# A minibinder at the sheet edge of a bacterial Nudix protein

The surface covered by this 68-residue minibinder is the edge of a β-sheet, together with a neighboring loop and helix, on a bacterial Nudix hydrolase domain-containing protein. It offers backbone hydrogen bonds and nonpolar side chains set among charged ones.

Target sequence: MTASATARRIRRAARILLFDTDDRLLLFRFTPEGRSPFWATPGGECDPGEDWADAARRELLEETGIVADPGPVIAARGNDFVTFDGEPVTADERYFRIRVSAAAIDTSGHTELERRLMCEHRWFDRAELAAWPERIFPPELLDLLDRDGASGEPSA

Starting binder: MINVSFLLFPKKEGGIELEITVIDEDGKKLAAGAEVDDVTVDEPVEEIRKKAKEVVKEALEKGEYILL

Predicted starting complex, target first:
């Protein structure tokens, strides 16, 4: 069978550029077994039947305790990859910008497993991100920030 | 040219700005870009992926890309 786009599974995810009042960005640190740690934006895979904004709202609440309207999609990212099981997939990631007036993070909504896998978070300023020695996901994060933050346009 | 990654942004005038990163068979990273006026961020990812692959294919054939 020749390869076709319809044979490739789509993995939908919502991701959040979450800023505090100092324009710092929240990332969580992941420590996968046997691999280098990396940092990633809040968010995760959409549940079946869940739209992107609902997934963003749910993941934000679960991971940070914050309730907020995610607003419109401000960017999207596609990525072809192969899962550890060898399944070819295309990631379909939608990005939302959320600004909070208080930087308090409540992780009580994490499961015990999530708490162990995502045991660290940090608010980064732009210079820290540009010089950070561990991998940051998405790899295009600086481009996302420059396009979104440099314009100064409101989320909407 | 097996793995394609792309980033898109809605434009104020309508359409999208598409940035594409490819890791070729030798592990080299390269970038190509295009502006696409007749689609929005809501376009199904499968269609944008096809367009991204077409942009990369033309860029490779014409040498119109940036090594990263």
């Amino acid at each position: 069978m020749t390869a076709s786009a319809t044979a490739r599974r789509i993995r939908r995810a919502a991701r959040i550029l979450l800023f505090d009042t100092d324009d710092r960005l929240l990332l969580f640190r992941f420590t996968p077994e046997g691999r280098s740690p990396f940092w990633a934006t809040p968010g995760g895979e959409c549940d079946p039947g869940e739209d992107w904004a609902d997934a963003a709202r749910r993941e934000l609440l679960e991971e940070t305790g914050i309730v907020a309207d995610p607003g419109p999609v401000i960017a999207a990212r596609g990525n072809d990859f192969v899962t550890f099981d060898g399944e070819p997939v295309t990631a379909d990631e939608r990005y939302f910008r959320i600004r909070v007036s208080a930087a308090a993070i409540d992780t009580s909504g994490h499961t015990e497993l999530e708490r162990r896998l995502m045991c660290e978070h940090r608010w980064f300023d732009r210079a820290e991100l540009a010089a950070w020695p561990e991998r940051i996901f998405p790899p295009e994060l600086l481009d996302l920030l420059d396009r979104d933050g440099a314009s100064g346009e409101p989320s909407a | 040219m097996i793995n394609v990654s792309f980033l898109l942004f809605p434009k104020k005038e309508g359409g999208i700005e598409l940035e594409i990163t490819v890791i070729d068979e030798d592990g080299k990273k390269l970038a190509a870009g295009a502006e696409v006026d007749d689609v929005t961020v809501d376009e199904p990812v499968e269609e944008i992926r096809k367009k991204a692959k077409e942009v990369v294919k033309e860029a490779l054939e014409k040498g119109e890309y940036i090594l990263l």

The binder's first strand pairs with the sheet, its V4, F6 and L8 making backbone hydrogen bonds to target D80, G78 and A76. Its first helix lies against target I10, D80, T90 and D92.

All structures and binding outcomes here are computational estimates, and none has been measured. Each variant is made from the current lead, the best design so far, and compared with it. Residues belong to the binder unless identified as the target's.

## The paired strand and adjoining helix

L7E puts a carboxylate in place of a leucine resting against target R77, E140 and L144. The variant is predicted to bind far less strongly than the starting design. No reliable bound arrangement emerges, plausibly because glutamate sacrifices nonpolar contact and brings negative charge near target E140.

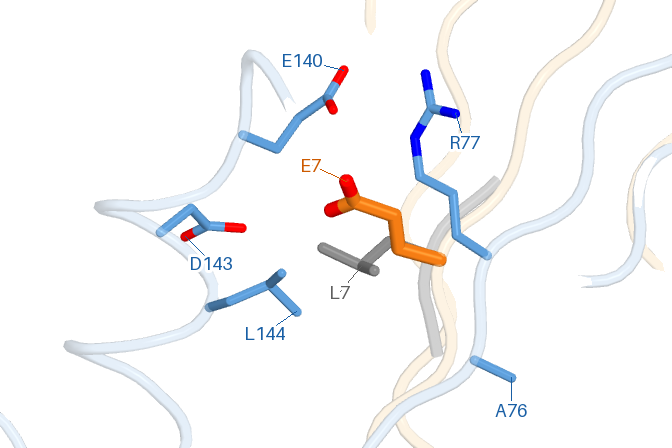
L7E beside target R77, E140 and L144, with the old side chain gray, the new one orange and target residues blue. The close-ups each come from a single predicted structure, whose polar contacts are dashed; the text follows the consensus of the predictions, so the two can differ.

F9Y adds a hydroxyl to a ring touching target A75, L144 and R147, while V45I enlarges a valine on target I10, T90 and D92. The variant shows essentially unchanged predicted binding and is not kept. Y9 loses target L144, and I45 retains the valine's partners.

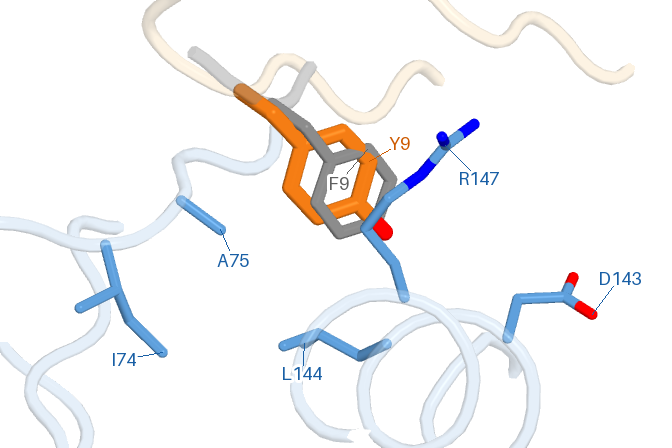
F9Y near target A75, L144 and R147.

F6H and F9E replace the phenylalanines lying against target G78 and against target A75, L144 and R147, respectively. For this variant, modelled affinity declines sharply. The binder cannot be placed with confidence; making both positions polar may cost too much nonpolar contact, though their effects cannot be separated.

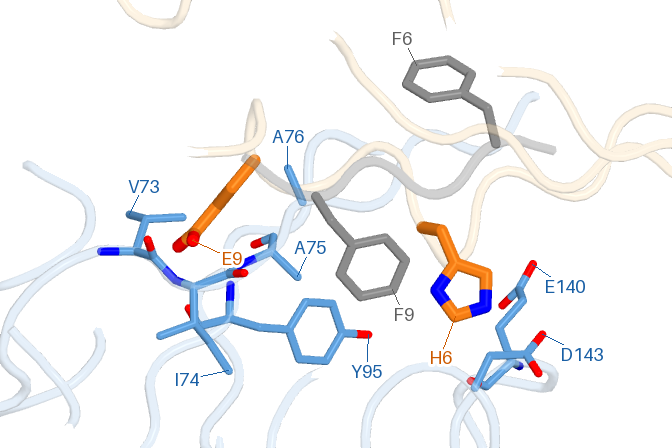
F6H and F9E laid onto the earlier design's pose, near target A75, A76, E140 and D143.

L8F enlarges the leucine on target A76, and R49P removes a salt bridge to target D80. Relative to the current lead, the pair makes the predicted interaction weaker. The complex is poorly defined: proline may disturb the binder's helix, or phenylalanine may crowd the paired strands.

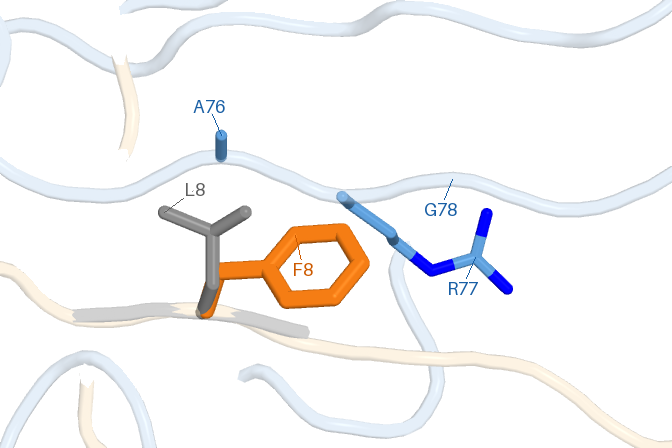
L8F, from the L8F/R49P variant, beside target A76, R77 and G78.

L8F next accompanies R49D, which reverses the charge facing target D80. Computed affinity after these mutations stands below that of the current lead, again without a dependable structure. Repulsion from target D80 is plausible, but the shared L8F could account for both losses.

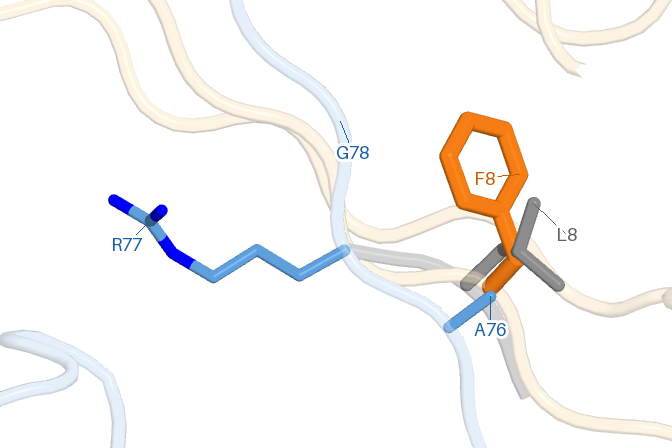
L8F, from the L8F/R49D variant, beside target A76, R77 and G78.

F9T exchanges the ring on target A75, L144 and R147 for a small, β-branched side chain. In the prediction, this variant seems to bind far more strongly, and it becomes the current lead. Of those partners, T9 keeps only target R147. Elsewhere, F6 gains target R77 as L7 loses it, V41 reaches target V73 and A75, and E17 loses its salt bridge to target R147. Threonine suits β-strands and, lacking aromatic bulk or glutamate's charge, may let the binder settle better against the sheet.

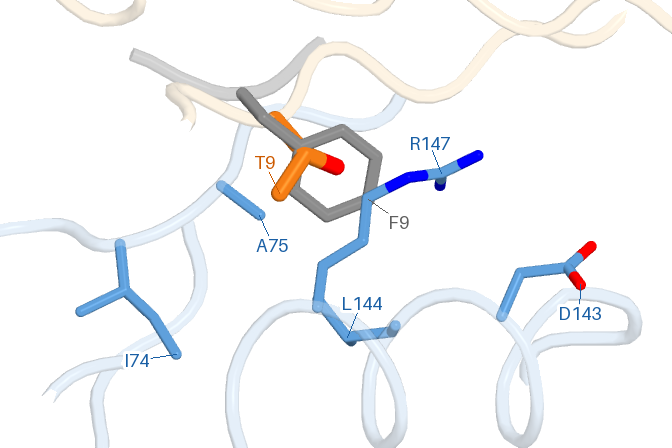
F9T near target A75, L144 and R147.

## The sheet face and flanking loops

V45D puts a charge where valine now touches target I10 and D92. The variant shows greatly reduced predicted binding. It has no well-defined bound position, probably because aspartate is costly to bury beside a hydrocarbon side chain and another carboxylate.

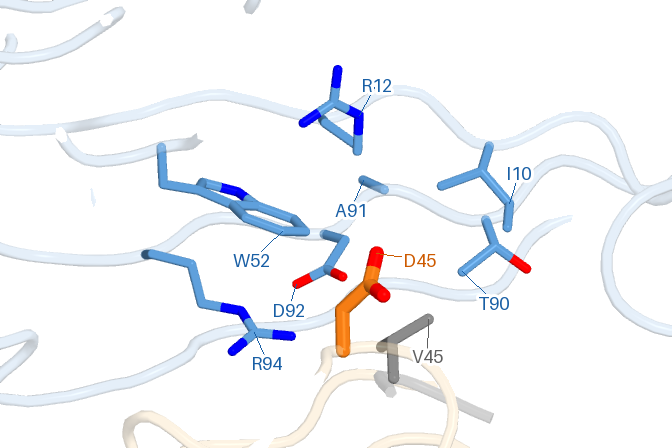
V45D among target I10, T90, D92 and R94.

K12I replaces a loop lysine that grazes target A150, S151 and G152. For this variant, expected affinity holds steady, so lysine stays. I12 contacts target D148, the V4 backbone gains a hydrogen bond to target D80, and S5 switches its hydrogen bond from target E140 to target N79, with no evident net benefit.

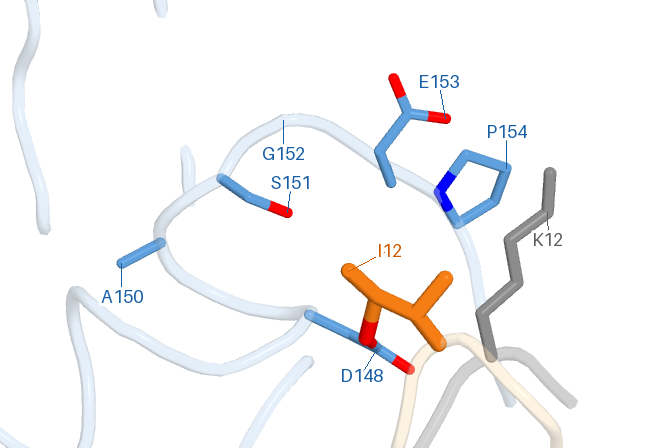
K12I near target D148, A150, S151 and G152.

E43S shortens a loop residue whose backbone bonds to target R94, and R49M removes the salt bridge to target D80. Together they make the modelled interaction much stronger than the current lead's, and both are carried forward. S43 keeps the backbone bond, M49 lies against target N79 and D80, and K53 takes over the salt bridge. T9 gains a hydrogen bond to target R147, while S5 loses one to target E140. Methionine may supply a close fit while lysine satisfies the charge, but neither mutation is tested alone.

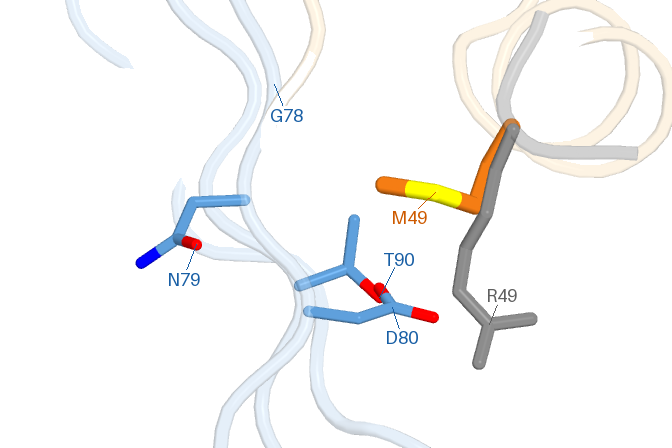
R49M beside target N79, D80 and T90.

F6W enlarges the ring covering target A76, R77 and G78. Predicted affinity after F6W falls below that of the current lead. Tryptophan keeps these contacts, but its neighbors shift: L7 trades target L144 for target R77, M49 trades target N79 for target T90, and V45 loses target T90. The larger ring appears to disturb the surrounding fit.

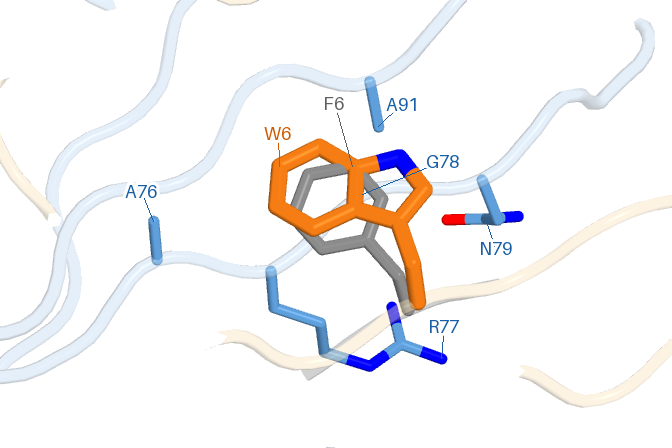
F6W over target A76, R77 and G78.

V45A trims the valine touching target I10, T90 and D92. The modelled variant seems to bind about as strongly as the current lead, which is retained. Alanine reaches only target D92, suggesting that avoiding negative charge matters more here than size.

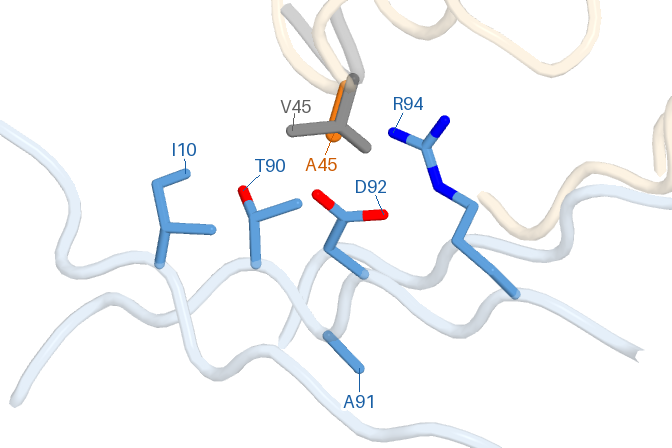
V45A near target I10, T90 and D92.

## Around target N79 and D80

N3T alters a residue in slight contact with target N79, D80 and F81, while D26N neutralizes a loop residue with no regular target partner. The variant shows much reduced computed binding. Its placement is uncertain, and the sparse original contacts explain neither the loss nor which mutation causes it.

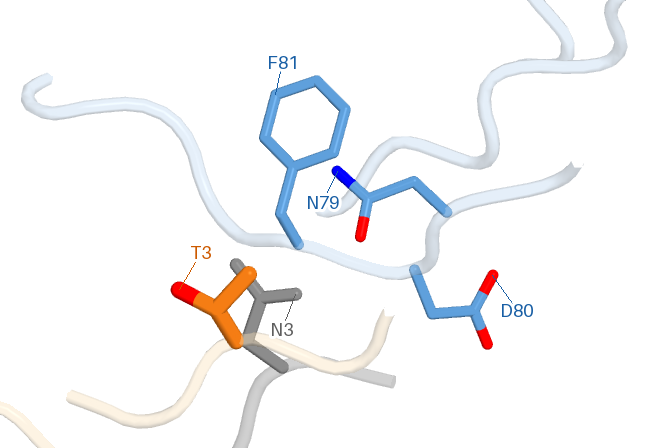
N3T laid onto the earlier design's pose, beside target N79, D80 and F81.

I2E adds charge where isoleucine brushes target D80 and F81, and K53R changes the cation paired with target D80. For this variant, predicted affinity holds steady, and neither mutation is adopted. E2 makes no lasting contact, while R53 preserves the salt bridge, so either cation appears to serve.

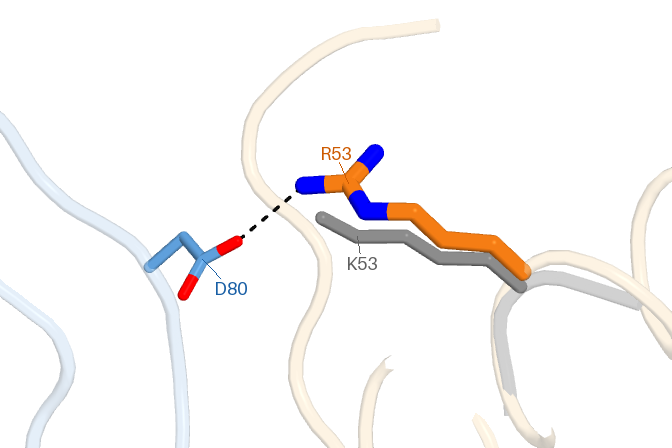
K53R opposite target D80.

M49L branches the side chain lying on target N79 and D80, with K53R again replacing the salt-bridging lysine. Relative to the current lead, these make the expected interaction far weaker, and no trustworthy complex results. Because K53R is tolerated alongside I2E, suspicion falls on leucine, which may fit less well than flexible, unbranched methionine.

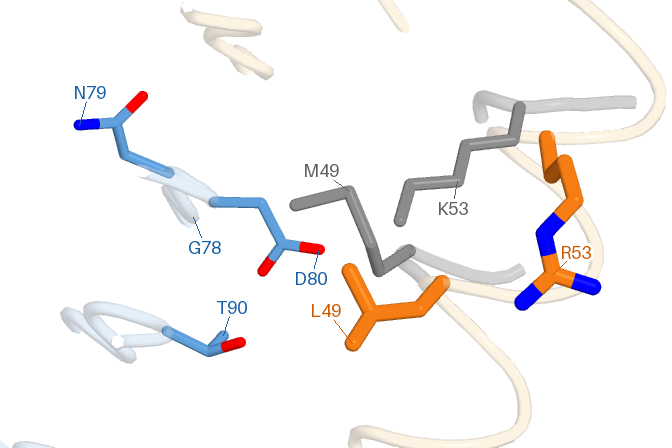
M49L and K53R laid onto the earlier design's pose, near target N79, D80 and T90.

## The periphery and the paired strand

I16S changes a second-strand residue that has no consistent contact with the target. Computed affinity after I16S stands above that of the current lead, and the variant takes its place. Serine also stays clear of the target, although V41 gains contact with target A76. The effect may be indirect; the contacts do not establish a cause.

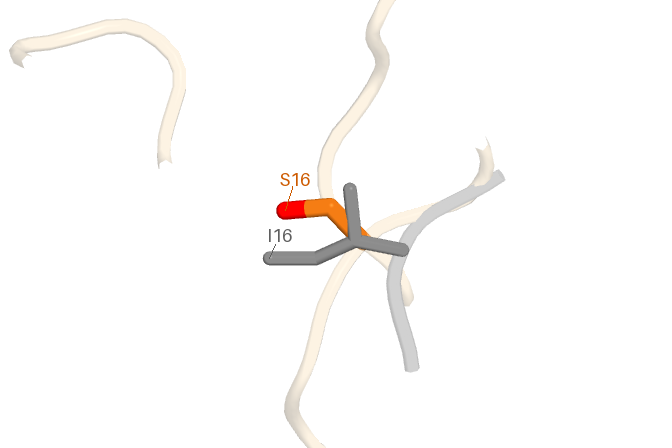
I16S, with no target residue close enough to be drawn.

I2Y and P44R replace residues that only skim target D80 and R94, respectively. The variant is predicted to bind about as strongly as the current lead and is set aside. Y2 finds no steady partner, R44 remains marginal and V41 loses target A76. Both mutated positions seem peripheral.

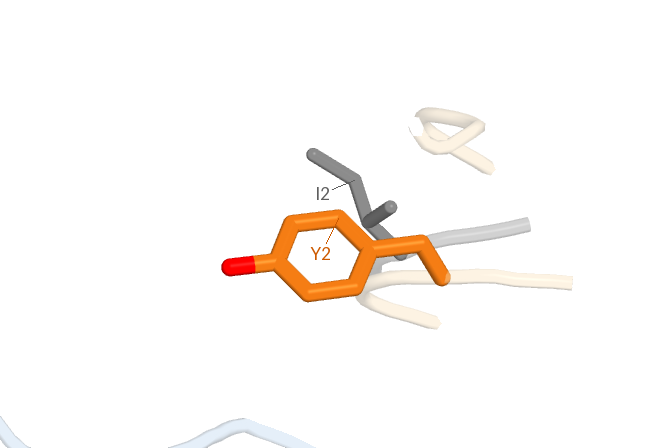
I2Y, with no target residue near enough to appear.

S5N lengthens a side chain hydrogen-bonded to target N79, while D42N neutralizes one lightly touching target V73 and R94. The variant shows unchanged modelled binding and is not retained. N5 bonds to the backbone of target G78 instead, apparently an even exchange, and N42 remains at the margin.

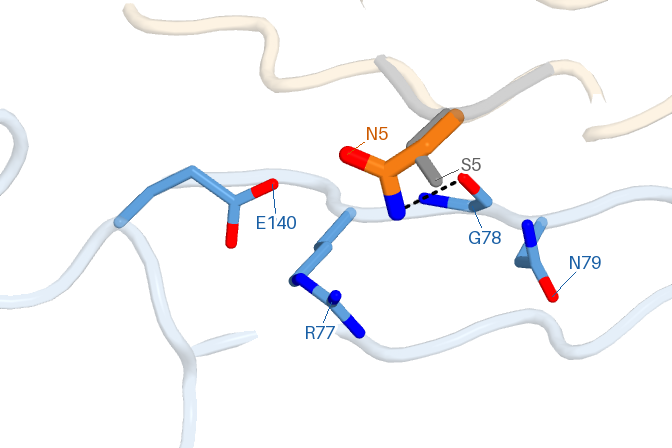
S5N near target G78, N79 and E140.

K12H replaces a lysine that, in the current lead, rests against target D148 and forms a salt bridge with it. For this variant, computed affinity holds steady, and lysine stays. Histidine makes no persistent contact, which, together with K12I, suggests that the bridge contributes little.

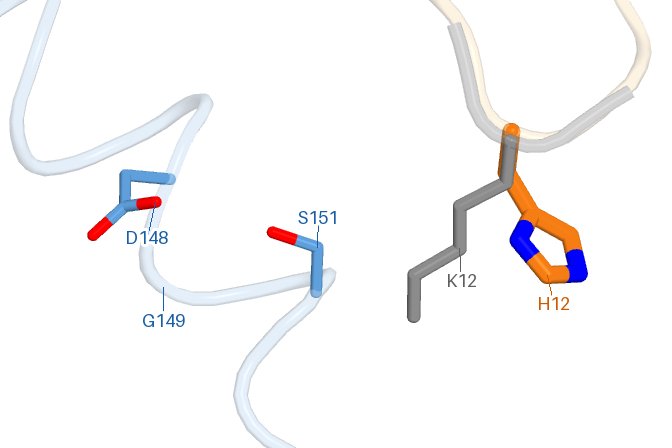
K12H near target D148, G149 and S151.

N3R replaces an asparagine now hydrogen-bonded to target N79, and F6W again enlarges the ring over target A76, R77 and G78. Relative to the current lead, they make the predicted interaction weaker. W6 keeps its contacts, but R3 has no steady partner, V4 loses its backbone bonds to target N79 and D80, and S5 turns from target N79 to target E140. The end of the strand may be peeling away, although F6W alone already lowers predicted binding.

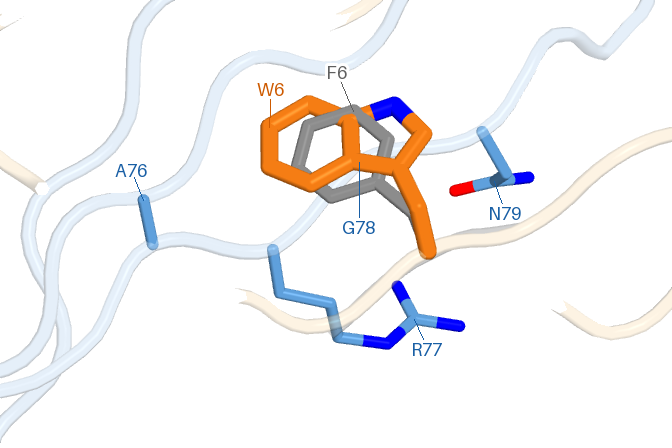
F6W, from the N3R/F6W variant, over target A76, R77, G78 and N79.

## The interface as a whole

The best design carries F9T, I16S, E43S and R49M. Its interface is modelled with confidence, and it is predicted to bind far more strongly than the starting design.

Final binder: MINVSFLLTPKKEGGSELEITVIDEDGKKLAAGAEVDDVTVDSPVEEIMKKAKEVVKEALEKGEYILL

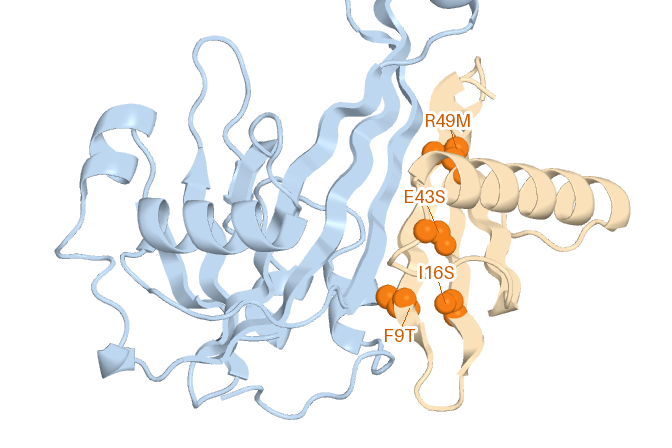
The final complex, with the target pale blue, the binder pale orange and side chains that differ from the start as orange spheres.

The predictions favor a binder strand paired through V4, F6 and L8 with target D80, G78 and A76. Along it, they prefer phenylalanine at position 6, leucine at 7 against target E140 and L144, and small, uncharged threonine at 9. Short polar residues at 3 and 5 hydrogen-bond to target N79, while E17 and E19 pair with target R147.

On the binder's helix, they favor a nonpolar residue at 45, methionine at 49 and a cation at 53 facing target D80. Serine is favored at 16 and, at least alongside M49, at 43. Positions 2, 12, 42 and 44 tolerate the replacements tried. The clearest things to avoid are negative charge at 7 or 45 and tryptophan at 6. The evidence against F6H, F9E, L8F, N3T, N3R, D26N and proline, aspartate or leucine at 49 comes only from paired mutations.